# Mutating a minibinder against dihydrofolate reductase

The target was a dihydrofolate reductase from Acidobacteriota, a member of the enzyme family that reduces dihydrofolate to tetrahydrofolate. Its binding site combined strand residues, flanking helices and a long stretch of loop.

Target sequence: MRKIILALAMSLDGYIARENGDVDWLRMEDLTEAADEMKEFFASVDVILWGRKTYTKGLEMGGDIGMYGNKIKNYIFSRTPQTSEHENLQFVSENVNEFVRDLKRQEGKNIYLMGGGILAKTFFEAGLIDEIILSIQPTILGTGISLFLPHDKQTELELTDVKTRKSGSVQISYRMKKR

Starting 70-residue minibinder: GLDEIIEPGIFQIGSSPAALSRFIQVVRELSGSEDLSIEVVREKFKSVPVKISDDALEFIRKKLLEYKNS

All structures and binding outcomes here came from computation, with none measured in the laboratory.

Initially, the binder's first helix reached target A7, M38 and F42, while its second lay against target W50 and T54. A later binder loop paired backbones with target L26 and M28, and the fourth helix covered target L31. Each variant was compared with the parent sequence, the best design up to that point. Residues belong to the binder unless marked as the target's.

## F23R/D55T

F23R/D55T ranked far worse than the parent sequence. F23, in the second helix, had packed against target M28, while D55, in the fourth, only grazed the target. The variant had no reliable pose. Putting a charge beside methionine may have been costly, but the mutations were not tested separately.

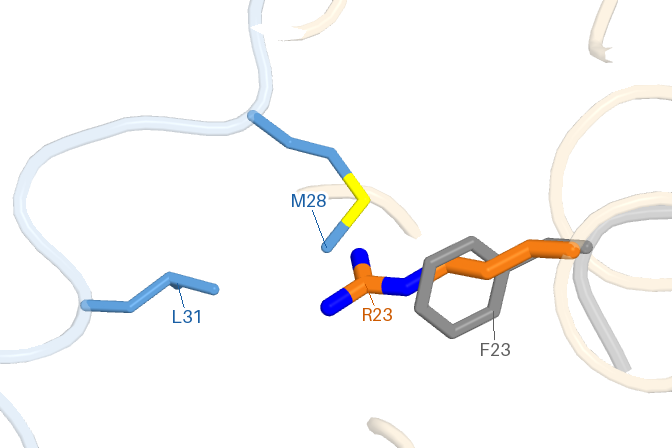
F23R overlaid on the parent's pose near target M28 and L31, with the old side chain gray, the new one orange and target residues blue. Dashes in these pictures mark polar contacts in a single prediction; the discussion ignores those that don't recur across predictions.

## I24F

I24F was predicted to stabilize the complex and became the parent sequence. In the second helix, isoleucine had brushed target D64 and M67; phenylalanine lay just as lightly against target G58, L59 and G66. Elsewhere, E4 gained a salt bridge to target K39, and F11 gained packing on target F42. The ring's own contacts explained little, so the benefit may have been indirect.

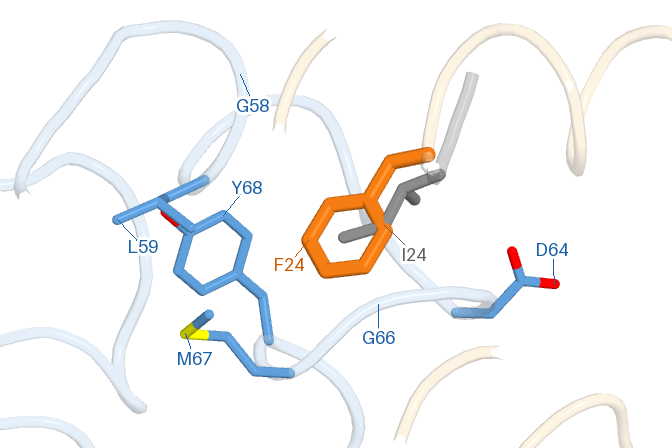
I24F with target G58, L59, D64, G66 and M67.

## Q12K/I52E

Q12K/I52E was predicted to destabilize the complex greatly. In the first helix, position 12 traded packing on target M28 and a hydrogen bond to the target E29 backbone for a salt bridge to target D30 and a hydrogen bond to target Q137. Loop residue I52 had also packed on target M28, whereas glutamate made no lasting contact. The new polar bonds apparently could not repay the lost packing.

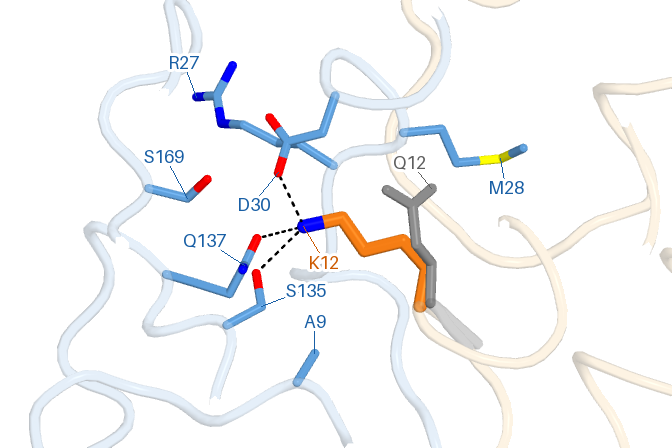
Q12K with target M28, D30 and Q137.

## G9N/S15R

The G9N/S15R variant ranked much worse. Asparagine packed on target M28, which glycine in the first helix had only skimmed. Loop residue S15 had sat loosely near target I16 and M114; arginine reached target L8 and hydrogen-bonded to the target A7 backbone. P8 and F11 lost packing. Burying a charge in these nonpolar surroundings was a plausible cost, though G9N could also have contributed.

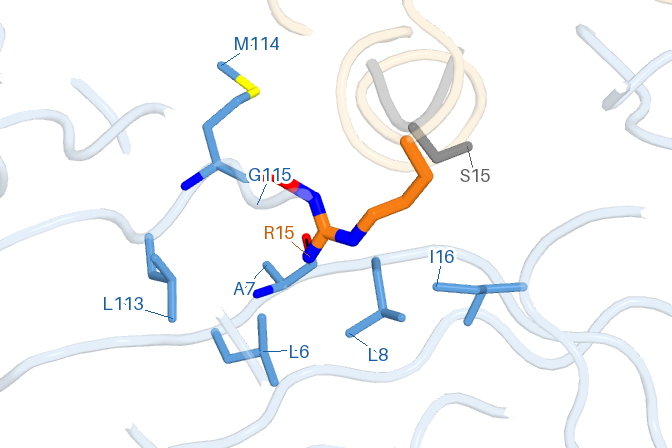
S15R with target A7, L8, I16 and M114.

## L20F

L20F ranked worse. Both side chains packed on target W50 from the second helix, but Q12 and R28 lost hydrogen bonds to the target backbone. The larger ring may have nudged the binder out of position.

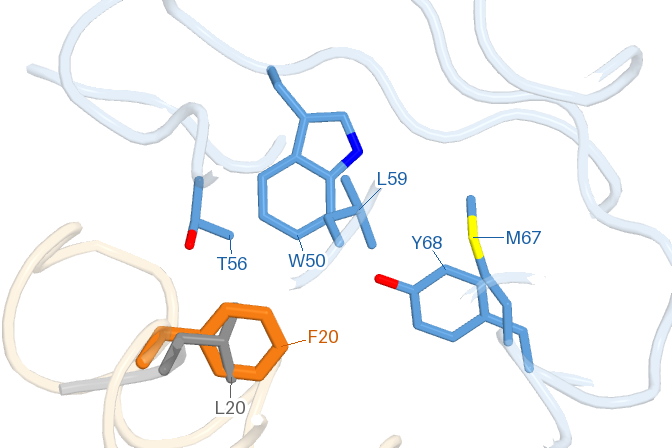
L20F with target W50, L59 and M67.

## R28F/S53R

With R28F/S53R, the ranking fell sharply. R28, in the second helix, had hydrogen-bonded to the target M61 backbone and packed on target I65. Loop residue S53 had hydrogen-bonded to the target M28 backbone. Phenylalanine cannot donate a side-chain hydrogen bond, and arginine might have crowded the paired loops, but no dependable pose emerged to test either idea.

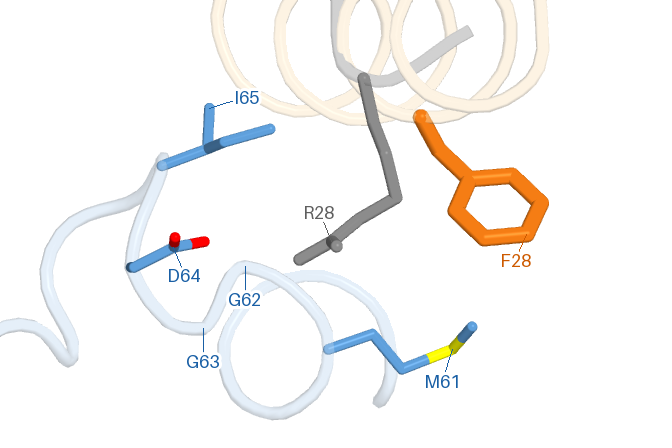
R28F overlaid on the parent's pose near target M61, G62 and I65.

## L20I

L20I was predicted to destabilize the complex. Isoleucine lost leucine's packing on target W50 and only grazed target T54. Since phenylalanine also fared worse, this position seemed to need leucine's particular shape as well as its hydrophobicity.

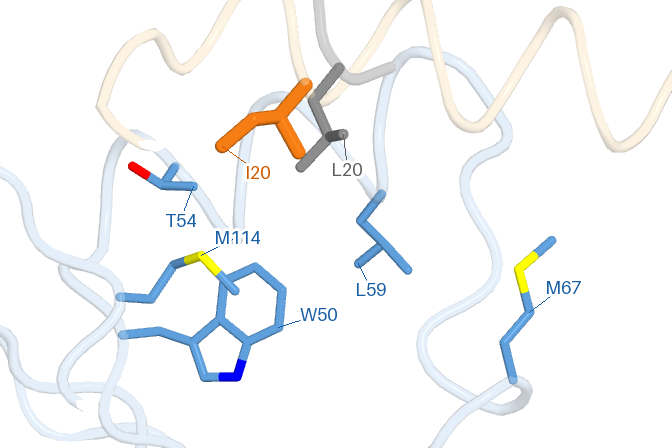
L20I with target W50 and T54.

## P17T

P17T alone ranked far worse. Proline had packed on target T54 from the start of the second helix, and the variant could not be placed with confidence. Proline restricts the backbone and often suits a helix's first turn, so threonine may have cost both local shape and packing.

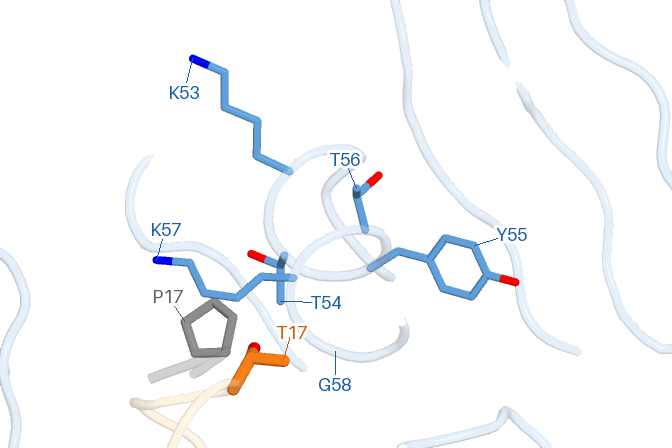
P17T with target K53, T54 and T56.

## Q12Y/A56S

Q12Y/A56S ranked better and was carried forward alongside I24F as the parent sequence. Tyrosine gave up glutamine's hydrogen bond to the target E29 backbone, but kept packing on target M28 and added target L31. In the fourth helix, serine retained alanine's contact with target L31 and replaced packing on target M28 with a hydrogen bond to its backbone. F11 also gained contacts with target L8 and S135. An aromatic cover and a small hydrogen-bond donor both plausibly suited this patch, and neither could be credited alone.

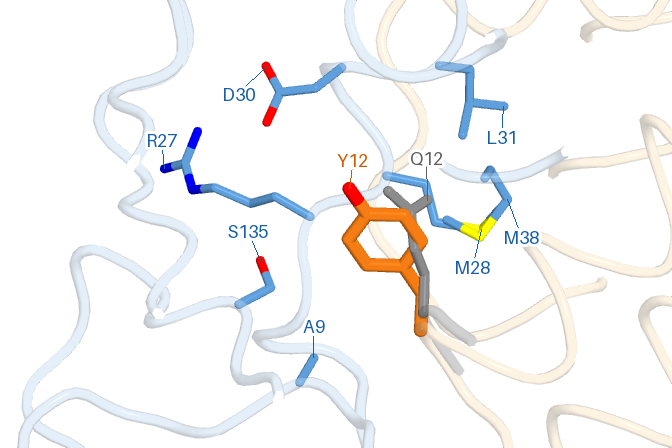
Q12Y with target M28, D30 and L31.

## I10R/R28Y

A large destabilization was predicted for I10R/R28Y. I10, in the first helix, had nestled among target F42, W50, Y68, Y112 and M114, and R28 had hydrogen-bonded to the target G62 backbone. The variant's pose was uncertain. Arginine would be poorly solvated in that hydrophobic pocket, although the change at position 28 remained another possible cause.

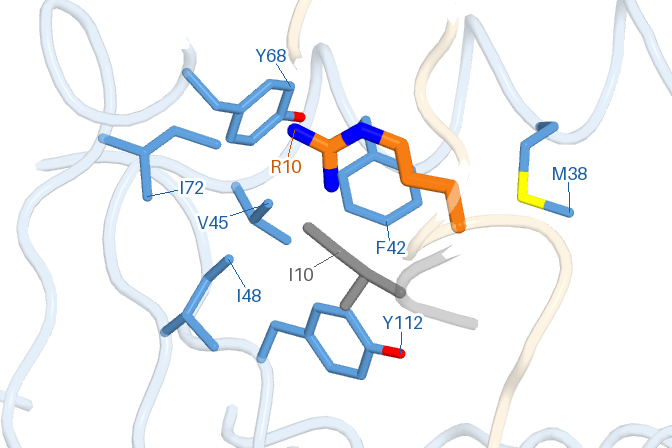
I10R overlaid on the parent's pose near target F42, Y68 and Y112.

## E7R/F24K

E7R/F24K ranked below the parent sequence. E7, in the first helix, had packed on target F42 and Y68; arginine kept the former contact and hydrogen-bonded to the latter's backbone. F24 had packed on target L59 in this parent, whereas lysine packed on and hydrogen-bonded to target Y68. Losing the ring may have outweighed the new bonds, consistent with the earlier gain from I24F.

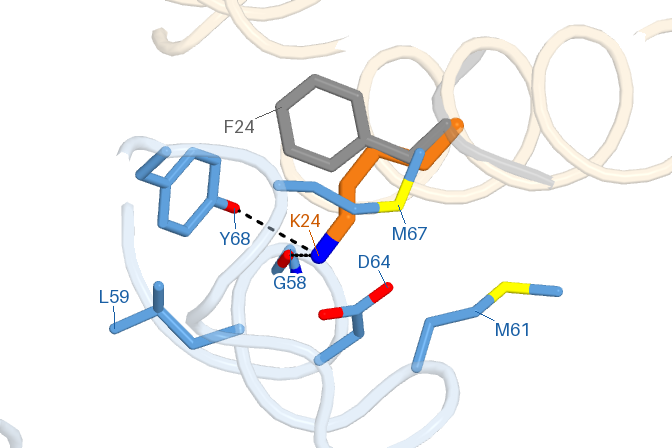
F24K with target L59 and Y68.

## E7W

E7W left the ranking essentially unchanged and was not kept. Tryptophan stayed on target F42 and exchanged target Y68 for target V45, I48, I72 and Y112, while I10 lost its contact with target F42. The big ring may have redistributed packing more than improved it.

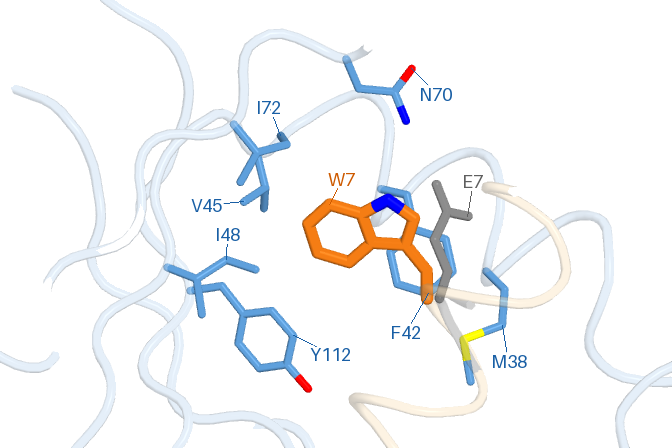
E7W with target F42, V45, I48, I72 and Y112.

## E4Y/S15H

E4Y/S15H ranked about level with the parent sequence, which was retained. In the first helix, tyrosine packed on target A35 and K39, where glutamate had only brushed the lysine. Histidine preserved serine's packing and hydrogen bond to the target I16 backbone, and added target V23. These gains may have been offset as I10 lost target M114 and Y12 lost target L31.

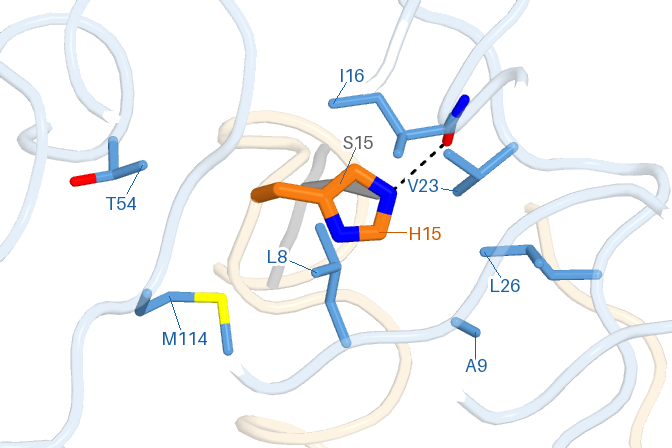
S15H with target I16, V23 and M114.

## V50G

V50G was predicted to destabilize the complex severely. Valine had packed on target L26 and M28 from the binder loop, whereas glycine hardly reached the target, and neighboring P49 lost its backbone hydrogen bond to target D24. Removing the side chain probably both stripped away packing and loosened the loop.

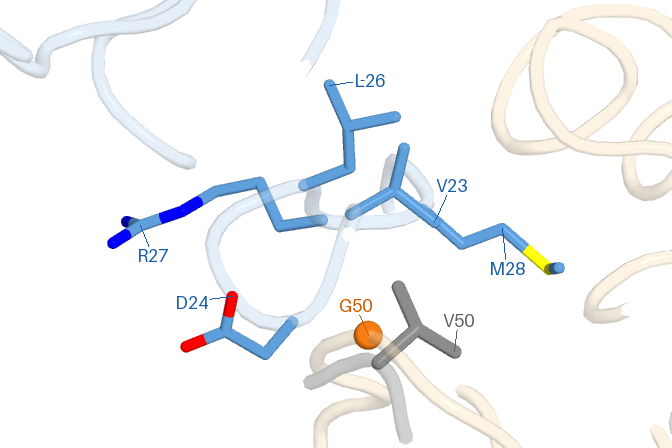
V50G with target D24, L26 and M28.

## F11L/D55N

The F11L/D55N pair ranked worse. From the first helix, F11 had reached target A7, L8 and S135 in the strands, as well as target M38. Leucine packed only on the helical target residues M38 and F42. Position 55 grazed target T32 before and after, making the shorter reach at position 11 the likelier cause.

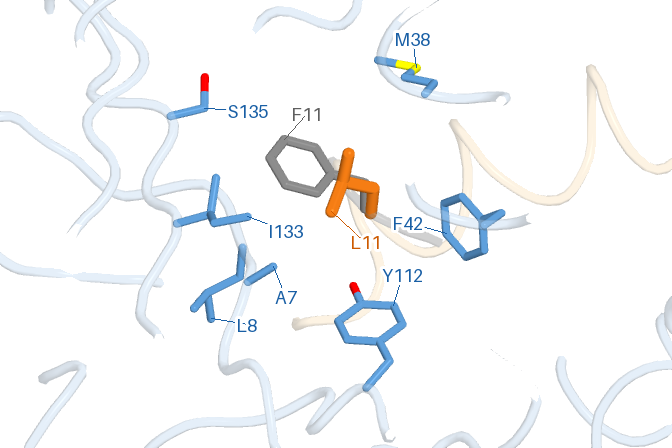
F11L with target A7, L8, M38, F42 and S135.

## E7K/K51E

For E7K/K51E, the prediction was a less stable complex. In the loop, glutamate removed a like-charge pairing with target R27 and kept the backbone bonds to target L26 and M28, but formed no salt bridge. Lysine at position 7 kept target F42 and lost target Y68. Both variants with a positive charge there ranked worse, though each carried another mutation, leaving the cause unsettled.

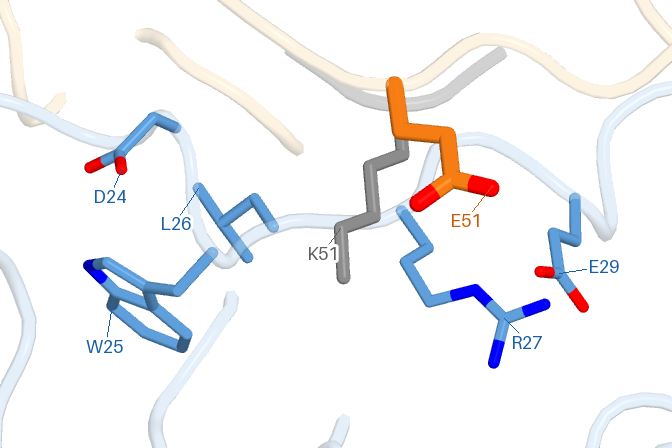
K51E with target L26 and R27.

## The final design

The best design, I24F/Q12Y/A56S, ranked far better than the start and had a confidently predicted interface.

Final sequence: GLDEIIEPGIFYIGSSPAALSRFFQVVRELSGSEDLSIEVVREKFKSVPVKISDDSLEFIRKKLLEYKNS

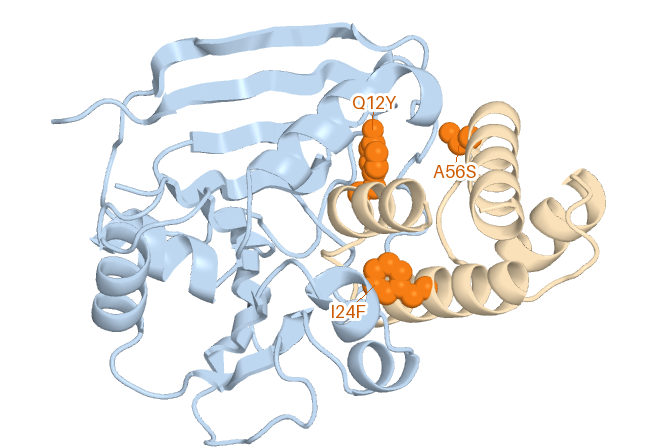
The final complex, with the target pale blue, the binder pale orange and side chains that differ from the start as orange spheres.

## What this target wants from a binder

The predictions favored hydrophobic side chains of the right shape: I10 in the pocket around target F42 and Y112, F11 reaching the target strands, L20 against target W50, and F24 near target L59. The clearest single-mutation evidence supported proline at 17, leucine at 20, phenylalanine at 24 and valine at 50.

Around target M28 and L31, the favored design combined packing from Y12, F23, V50 and I52 with hydrogen bonds to the target backbone from the binder loop and the small, polar S56. R28 supplied another such bond, to target G62, although its value was never isolated.

Extra bulk at positions 4, 7 and 15 could be tolerated without predicted gain. The predictions argued against glycine at 50, reshaping position 20 and, less certainly because those mutations came in pairs, placing charges against the target's nonpolar patches, even when new polar bonds formed.